The binder in this example covers a patch formed by one face of a helix and the neighboring beta strands. The target is an AsnC family protein from Jannaschia, and the sequence shown may be a single domain of it. The binder is a nanobody of 120 residues, and both chains are numbered sequentially, without an antibody numbering scheme. All structures and binding outcomes described here are computed rather than measured.

Target sequence: MNCVFVQIRCKPATAYKVAEAIALREIHSELYSTSGEYDLLVKLYIPKDKDVGLYINDNLLDIEGIERTLTTLTFRTF

Starting nanobody: EVQLVESGGGLVQAGGSLRLSCAASGFTFPIDRMTWYRQAPGKEREWVAAIDDGGSTDYADSVKGRFTISRDNSKNTVYLQMNSLKPEDTAVYYCNVLVIDDNGRITSYWGQGTQVTVSS

A model of the two together, with the target as the first chain:
């Protein structure tokens, strides 16, 4: 499994709706409300045989209310 | 222990009304969003209505004008008033709550569901 973090910026007044949609898909290991340029932080474990970009596109990006995302790949746990 | 208990389901004739309740207990943080979903046999779970902690409401197009969601924060209870019921409203109705803790962690919880059956 690859550990990936996705920061999500939501359109105004949509953060709860987006968070609920993510929770319903049950794809995340952790989900956080955050401050700053982004509204949500998602921790995902993605199978090593899956394309990370396609996985995120297919499972996350069709949710209405998402304005932009920033994906961070990880290489090792300390 | 967090618990969600739905009630108020039953059998009703088309055109009739039911009022569902979802009582929430055991939460240590304010409930940020309460949502009703439904699932008919052989179909995917469908979003119905939601209400946030500020009282803002939203409805699926298929129920708009017939269903009303409300909440009583003193009892941590959400209600779904269902009027002008149709056979296609037949489903198990589920309550979902979404909370944000002091660390910003978002968690969602599900009730067990209550059966609504609308006969033609």
């Amino acid at each position: 499994m690859n550990c990936v973090f996705v920061q999500i910026r939501c359109k105004p007044a949509t953060a709860y709706k987006v968070a609920e949609a993510i929770a319903l898909r049950e794809i995340h290991s952790e989900l956080y409300s955050t401050s700053g340029e982004y509204d949500l932080l998602v921790k995902l474990y993605i199978p090593k045989d899956k394309d990370v970009g396609l996985y995120i596109n297919d499972n996350l990006l069709d949710i209405e209310g998402i304005e932009r995302t920033l994906t961070t790949l990880t290489f090792r746990t300390f | 222990e967090v618990q969600l208990v739905e009630s108020g389901g039953g059998l009703v004739q088309a055109g009739g009304s039911l009022r569902l309740s979802c009582a929430a207990s055991g939460f240590t943080f304010p409930i940020d969003r309460m949502t009703w979903y439904r699932q008919a046999p052989g179909k995917e779970r469908e979003w119905v209505a939601a209400i946030d902690d500020g009282g803002s409401t939203d409805y699926a197009d298929s129920v708009k004008g017939r269903f009303t969601i409300s909440r009583d924060n003193s009892k941590n209870t959400v209600y779904l008033q269902m009027n002008s019921l149709k056979p296609e409203d037949t489903a198990v109705y589920y309550c979902n709550v979404l909370v944000i803790d002091d660390n910003g962690r978002i968690t969602s919880y599900w009730g067990q569901g209550t059966q609504v059956t609308v006969s033609s």

The target's helix presents Y16, K17, A19, E20, A23 and L24, a mixture of charged and nonpolar side chains. In the starting model, the binder's R33, T35 and Y37 gather around the target's E20, while CDR3 runs alongside the strand bearing the target's L31, Y32 and S33. Each round mutates the parent, meaning the best design so far, and is judged against it.

Round 1 tests L98->Y, and the short version is that binding is likely worse. In the parent, this CDR3 leucine rests against A19 and E20 on the target's helix. The variant cannot be placed on the target with confidence, so its contacts are unknown. A rigid aromatic ring may be too bulky for a position so close to the helix.

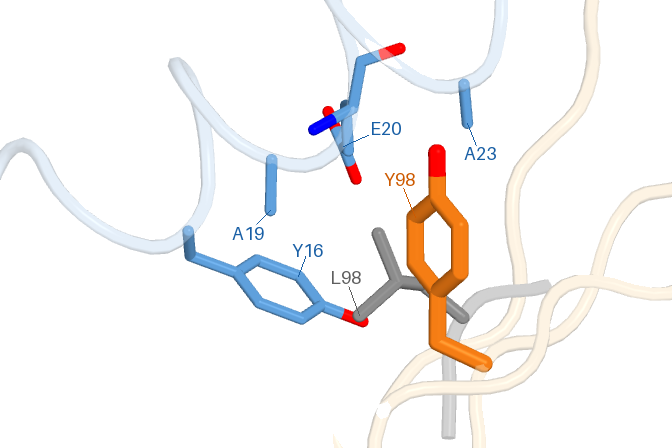
L98->Y near the target's Y16, A19, E20 and A23, with the old side chain in gray, the new one in orange and target residues in blue. Here and below, any dashes link polar atoms that lie close in one sampled model; a bond that most other predictions lack is treated as absent in the text.

For T35->K, in round 2, predicted binding is lower. The CDR1 threonine touches the target's E20 and hydrogen-bonds to it. Lysine might seem a natural partner for glutamate, but the variant has no reliable bound model. It probably reaches too far for a gap that a short hydroxyl-bearing side chain already spans.

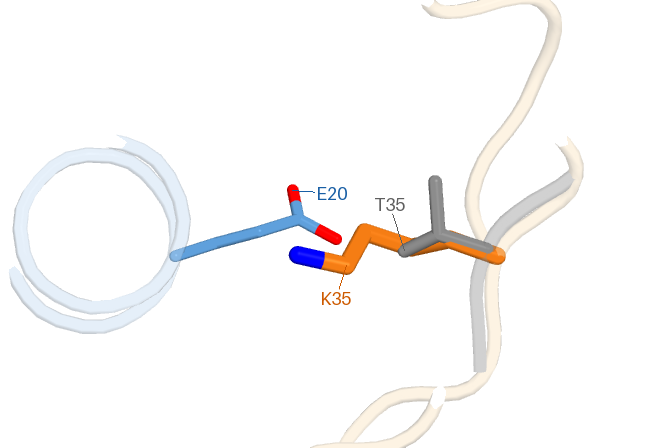
T35->K laid onto the parent's pose, beside the target's E20.

Round 3, N103->F + R105->T, is predicted to be a large regression from the parent. Both positions lie in CDR3 by the target's Y32, which N103 grazes and R105 lies against. The variant's position is uncertain. Shortening the arginine could uncover the tyrosine ring, but the effects of the two mutations cannot be separated.

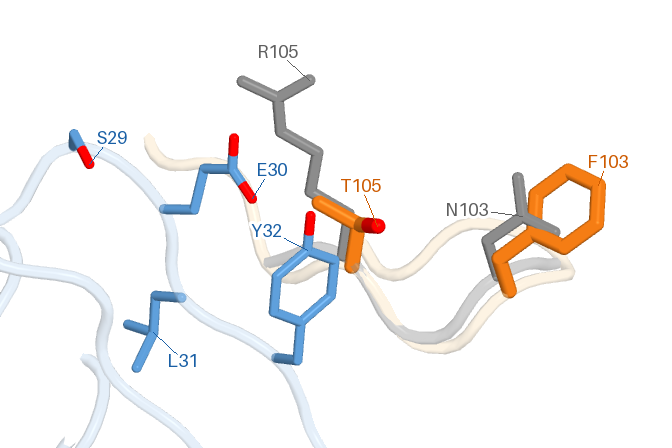
N103->F + R105->T near the target's S29, E30, L31 and Y32.

Round 4 makes N96->D, and binding is likely much worse. The asparagine, at the base of CDR3, only brushes the target's E20, and no dependable arrangement emerges for the variant. Aspartate is nearly the same size but negatively charged, so repulsion from E20 is a reasonable inference. Even a marginal contact can mark a sensitive position.

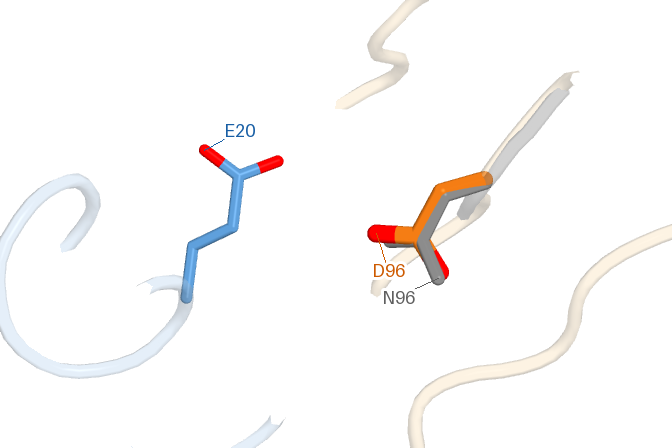
N96->D laid onto the parent's pose, next to the target's E20.

With R33->M in round 5, modelled binding is lower. This CDR1 arginine lies against the target's Y16 and E20 and forms a salt bridge with the latter. Methionine offers a long, flexible chain but no charge. The variant's placement is unresolved, though losing the salt bridge is a plausible cause.

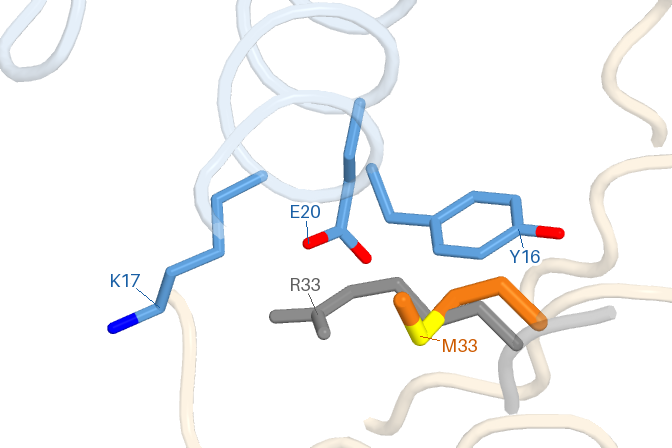
R33->M with the target's Y16, K17 and E20.

Round 6, G104->L, is a predicted step back from the parent. The backbone of this CDR3 glycine hydrogen-bonds to the backbone of the target's S33. Leucine can make such bonds in principle, but it restricts backbone angles and needs room. Either could disturb the pairing, although the modelled complex is too uncertain to tell.

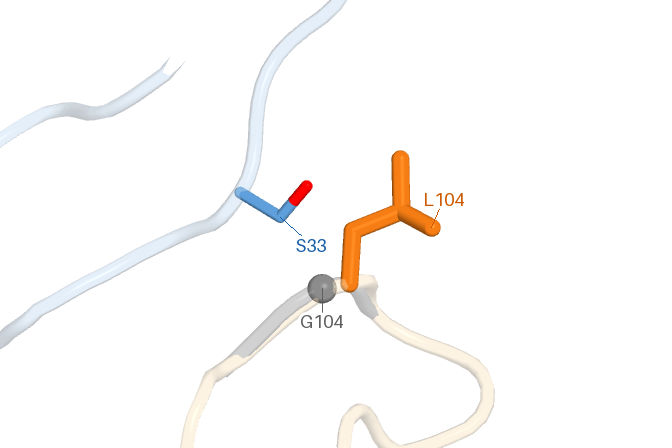
G104->L beside the target's S33.

The short version for round 7, D32->E + L98->I, is likely worse binding. The binder's D32 touches and hydrogen-bonds to the target's Y16, while L98 meets the target's A19 and E20. Both mutations look conservative, yet one lengthens an acid and the other moves a branch closer to the backbone. The variant gives no trustworthy model, and neither mutation can be singled out.

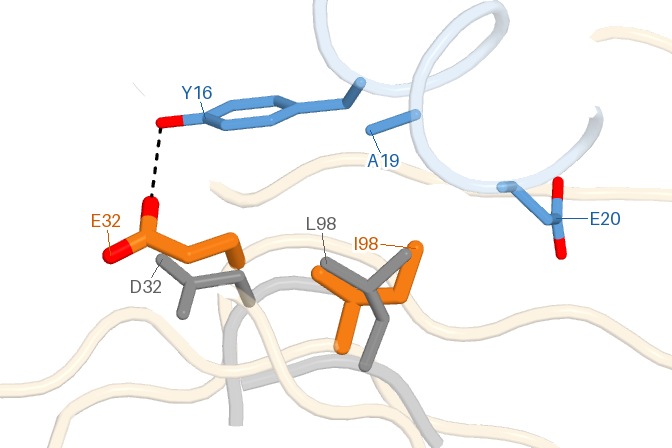
D32->E + L98->I near the target's Y16, A19 and E20.

For R33->S + D53->Y, in round 8, predicted binding is lower. Serine cannot reproduce the arginine's salt bridge with the target's E20, and tyrosine adds a large ring in CDR2, where D53 just skims the target's Y16. No clear binding mode is found. The result agrees with round 5 on the value of R33, but says little about position 53 alone.

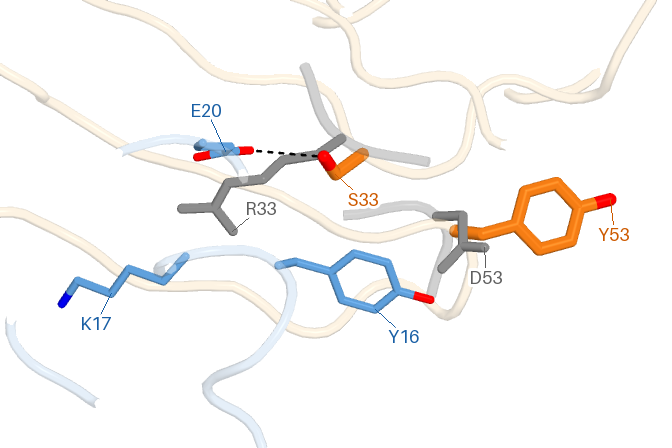
R33->S + D53->Y with the target's Y16, K17 and E20.

Round 9 brings I106->W, a predicted regression. This CDR3 isoleucine makes a backbone hydrogen bond with the target's L31 and nestles against its L31, Y32 and S33. The tryptophan variant is not placed reliably. Its large, flat side chain may hold the two backbones apart, since extra nonpolar surface is useful only where it fits.

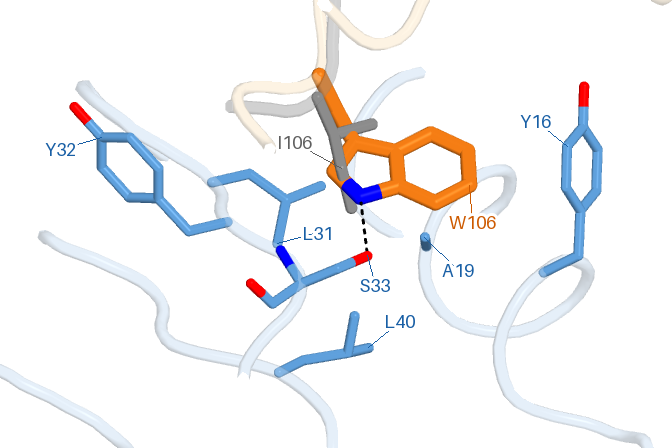
I106->W among the target's Y16, A19, L31, Y32, S33 and L40.

Round 10 combines L98->V + N103->E, and binding is likely worse. Valine shortens the side chain that reaches the target's A19 and E20, and glutamate puts a charge where N103 lightly meets the target's Y32. With the variant's contacts undetermined, lost reach at position 98 is only one possible explanation.

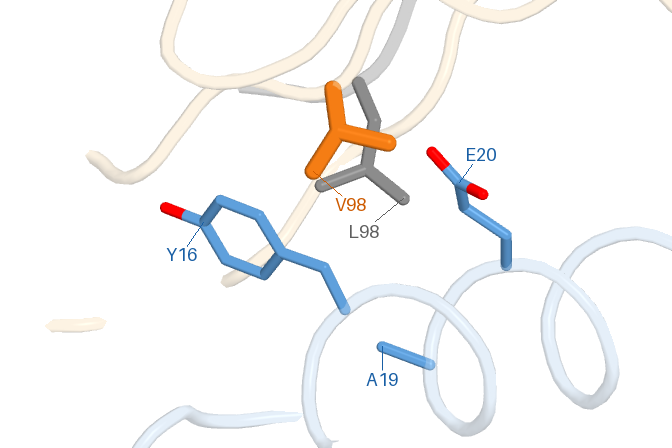
L98->V, one of this round's mutations, near the target's Y16, A19 and E20.

With L98->G + R105->F in round 11, computed binding is much lower. Glycine removes the side chain facing the target's A19 and E20 and makes the loop more flexible. Phenylalanine might replace the arginine's contact with the target's Y32, but no credible complex emerges to show this. A cavity at position 98 could contribute, as could the change at 105.

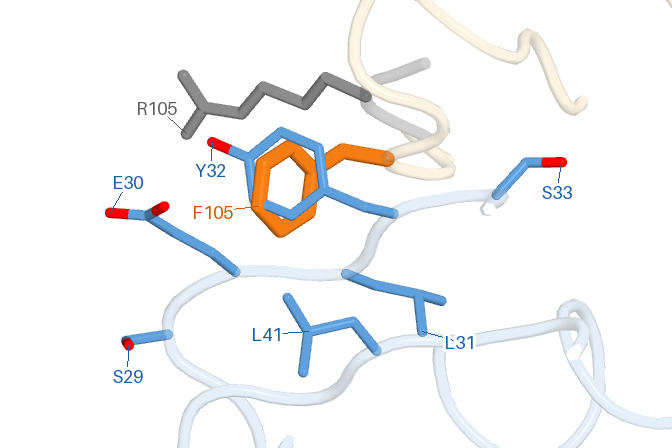
R105->F laid onto the parent's pose, near the target's strand residues S29 to S33.

Round 12, R33->V + L98->V, falls far behind the parent in predicted binding. In the parent, both original residues touch the target's E20, with R33 also reaching its Y16 and L98 its A19. Two short valines would plausibly give up the salt bridge and leave the helix less well covered. That remains an inference, because the variant's orientation is uncertain.

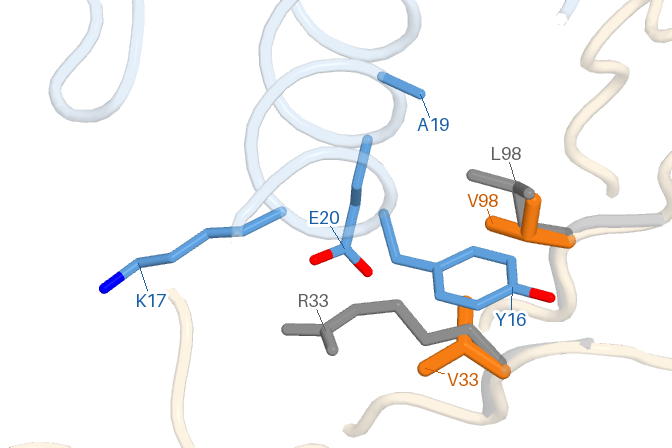
R33->V + L98->V laid onto the parent's pose, with the target's Y16, K17, A19 and E20.

The short version for S108->I, in round 13, is likely better binding. The CDR3 serine hardly reaches the target's A23, whereas isoleucine settles against both A23 and E20. A larger nonpolar side chain probably suits the alanine's methyl group and the hydrocarbon part of the glutamate.

Other contacts shift too. The binder's L98 moves from the target's A19 and E20 to its Y16, while the binder's W47 and R105 gain contact with the target's K17 and E30, respectively. This variant becomes the parent.

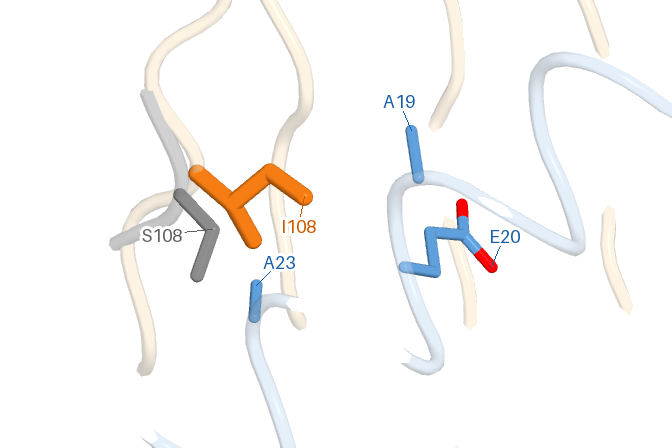
S108->I beside the target's A19, E20 and A23.

For D32->Q, in round 14, predicted binding is about steady. Glutamine touches and hydrogen-bonds to the target's Y16 just as aspartate does, which suggests that this contact needs no negative charge. Elsewhere, the binder's R33 replaces W47 against the target's K17, and the binder's N96 gains a hydrogen bond to the target's E20. These shifts bring no clear benefit, and the mutation is not kept.

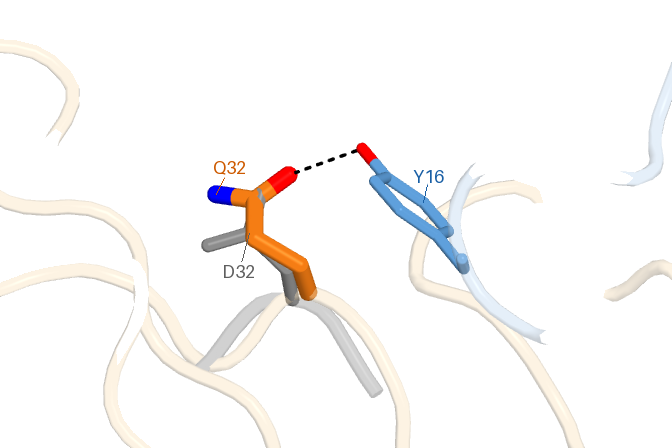
D32->Q next to the target's Y16.

Round 15, N96->R, is a large predicted regression from the parent. The asparagine is only just in contact with the target's E20, so arginine might be expected to add a salt bridge. Instead, the variant has no convincing bound arrangement. Both charges have now fared badly here, suggesting a confined site that poorly accommodates a charged group, with arginine's length a further burden.

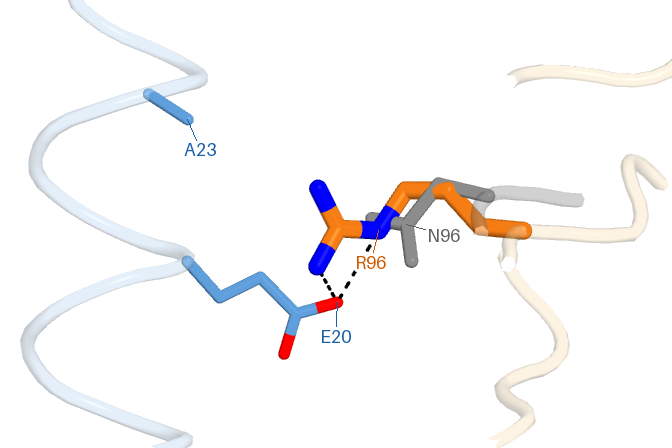
N96->R near the target's E20 and A23.

Round 16 pairs R105->D + I108->D, and binding is likely much worse. The binder's R105 lies against the target's E30 and Y32, and I108 against its E20 and A23. Each new aspartate would therefore sit near a target glutamate while offering less surface for packing. Repulsion is a plausible cause, but the variant cannot be positioned securely and the blame cannot be divided.

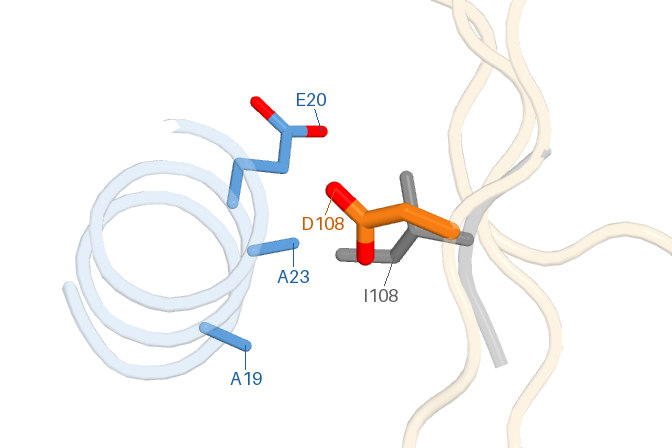
I108->D laid onto the parent's pose, with the target's A19, E20 and A23.

For D32->N + D53->V, in round 17, predicted binding is higher. Asparagine preserves the contact and hydrogen bond with the target's Y16. Valine now leans on that same tyrosine, whereas D53 has no steady target contact in the parent. The binder's D52 also meets Y16, its R33 reaches the target's K17, and its N96 hydrogen-bonds to the target's E20. Meanwhile, the binder's W47, L98 and R105 lose contact with the target's K17, Y16 and E30, respectively.

A less acidic, more nonpolar setting for the tyrosine ring may explain the gain. Neither mutation is tested alone, so the credit belongs to the pair, and both join S108->I in the new parent.

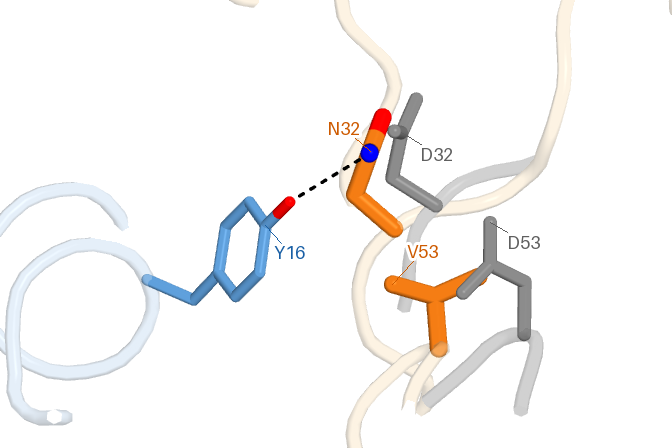
D32->N + D53->V around the target's Y16.

Round 18, N96->L, is a predicted improvement on the parent. Leucine gives up the asparagine's hydrogen bond to the target's E20 and instead fits against both E20 and L24. The binder's I100 loses contact with the target's Y16, and its I108 with E20.

Taken with the aspartate and arginine variants, this suggests that position 96 suits an uncharged side chain of moderate size. The hydrogen bond may be dispensable because the binder's R33, T35 and Y37 already supply polar partners for E20. The mutation is carried forward.

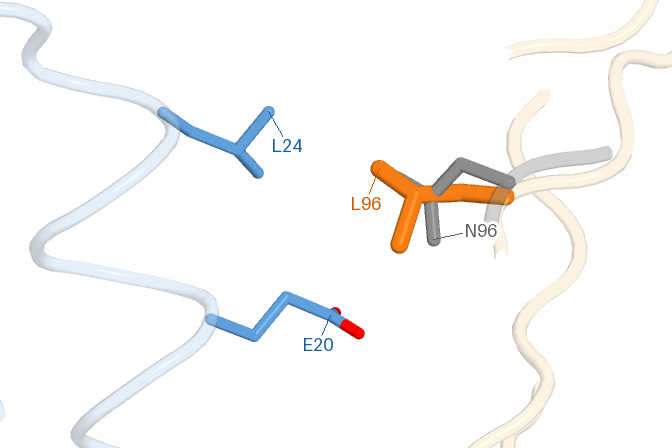
N96->L with the target's E20 and L24.

The short version for I106->T, in round 19, is likely worse binding. Threonine keeps the backbone hydrogen bond and contact with the target's L31, but loses the isoleucine's contacts with its A19, Y32 and S33. The binder's R105 also loses a hydrogen bond to the backbone of the target's S29, although its I100 regains the target's Y16. With tryptophan too large and threonine smaller and more polar, the position appears to need a closely fitting aliphatic group.

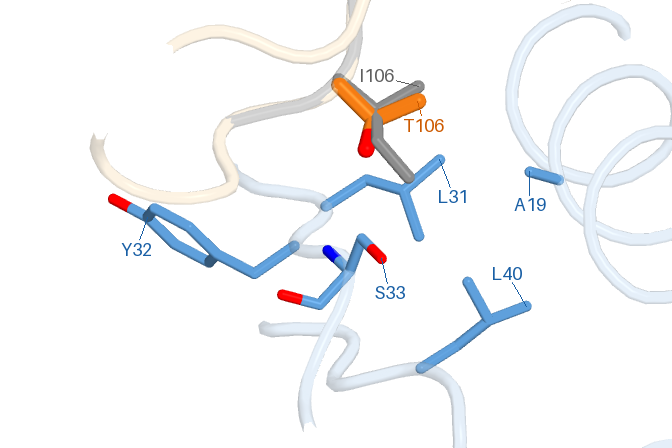
I106->T among the target's A19, L31, Y32, S33 and L40.

The best design is the parent established in round 18, carrying D32->N + D53->V + N96->L + S108->I. Its interface is modelled with confidence, and it is predicted to bind far better than the starting nanobody.

Final nanobody: EVQLVESGGGLVQAGGSLRLSCAASGFTFPINRMTWYRQAPGKEREWVAAIDVGGSTDYADSVKGRFTISRDNSKNTVYLQMNSLKPEDTAVYYCLVLVIDDNGRITIYWGQGTQVTVSS

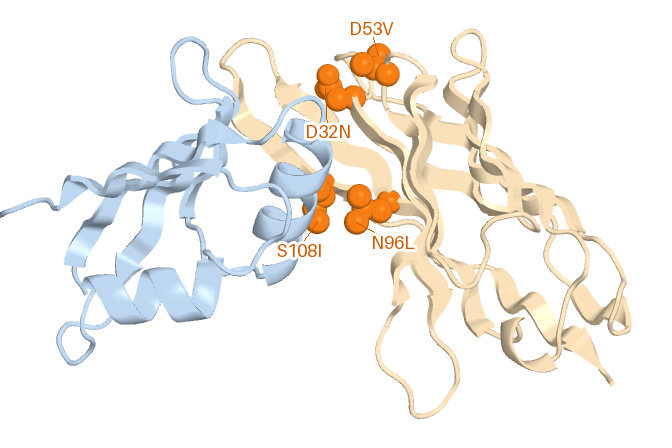
The whole final complex, with the target in pale blue, the binder in pale orange and the side chains that differ from the start as orange spheres.

The predictions favor a binder that gives the target's E20 polar partners and surrounds them with well-fitted nonpolar side chains. Binder R33 supplies the salt bridge, and T35 and Y37 the hydrogen bonds. Binder L96, L98 and I108, together with framework W110, cover the helix across A19, E20, A23 and L24. At the target's Y16, the favored combination is a hydrogen-bonding residue at binder position 32, which need not be charged, and a small nonpolar one at 53.

Along the target's strand, the models favor glycine at binder position 104 and isoleucine at 106 for backbone pairing with S33 and L31, with R105 retained against the target's Y32. They argue against charge at 96, lysine at 35, loss of the arginine at 33, bulky rings at 98 or 106, and a smaller polar residue at 106. On evidence from paired mutations only, they also discourage shortening L98 or placing acids at 105 and 108, near the target's glutamates.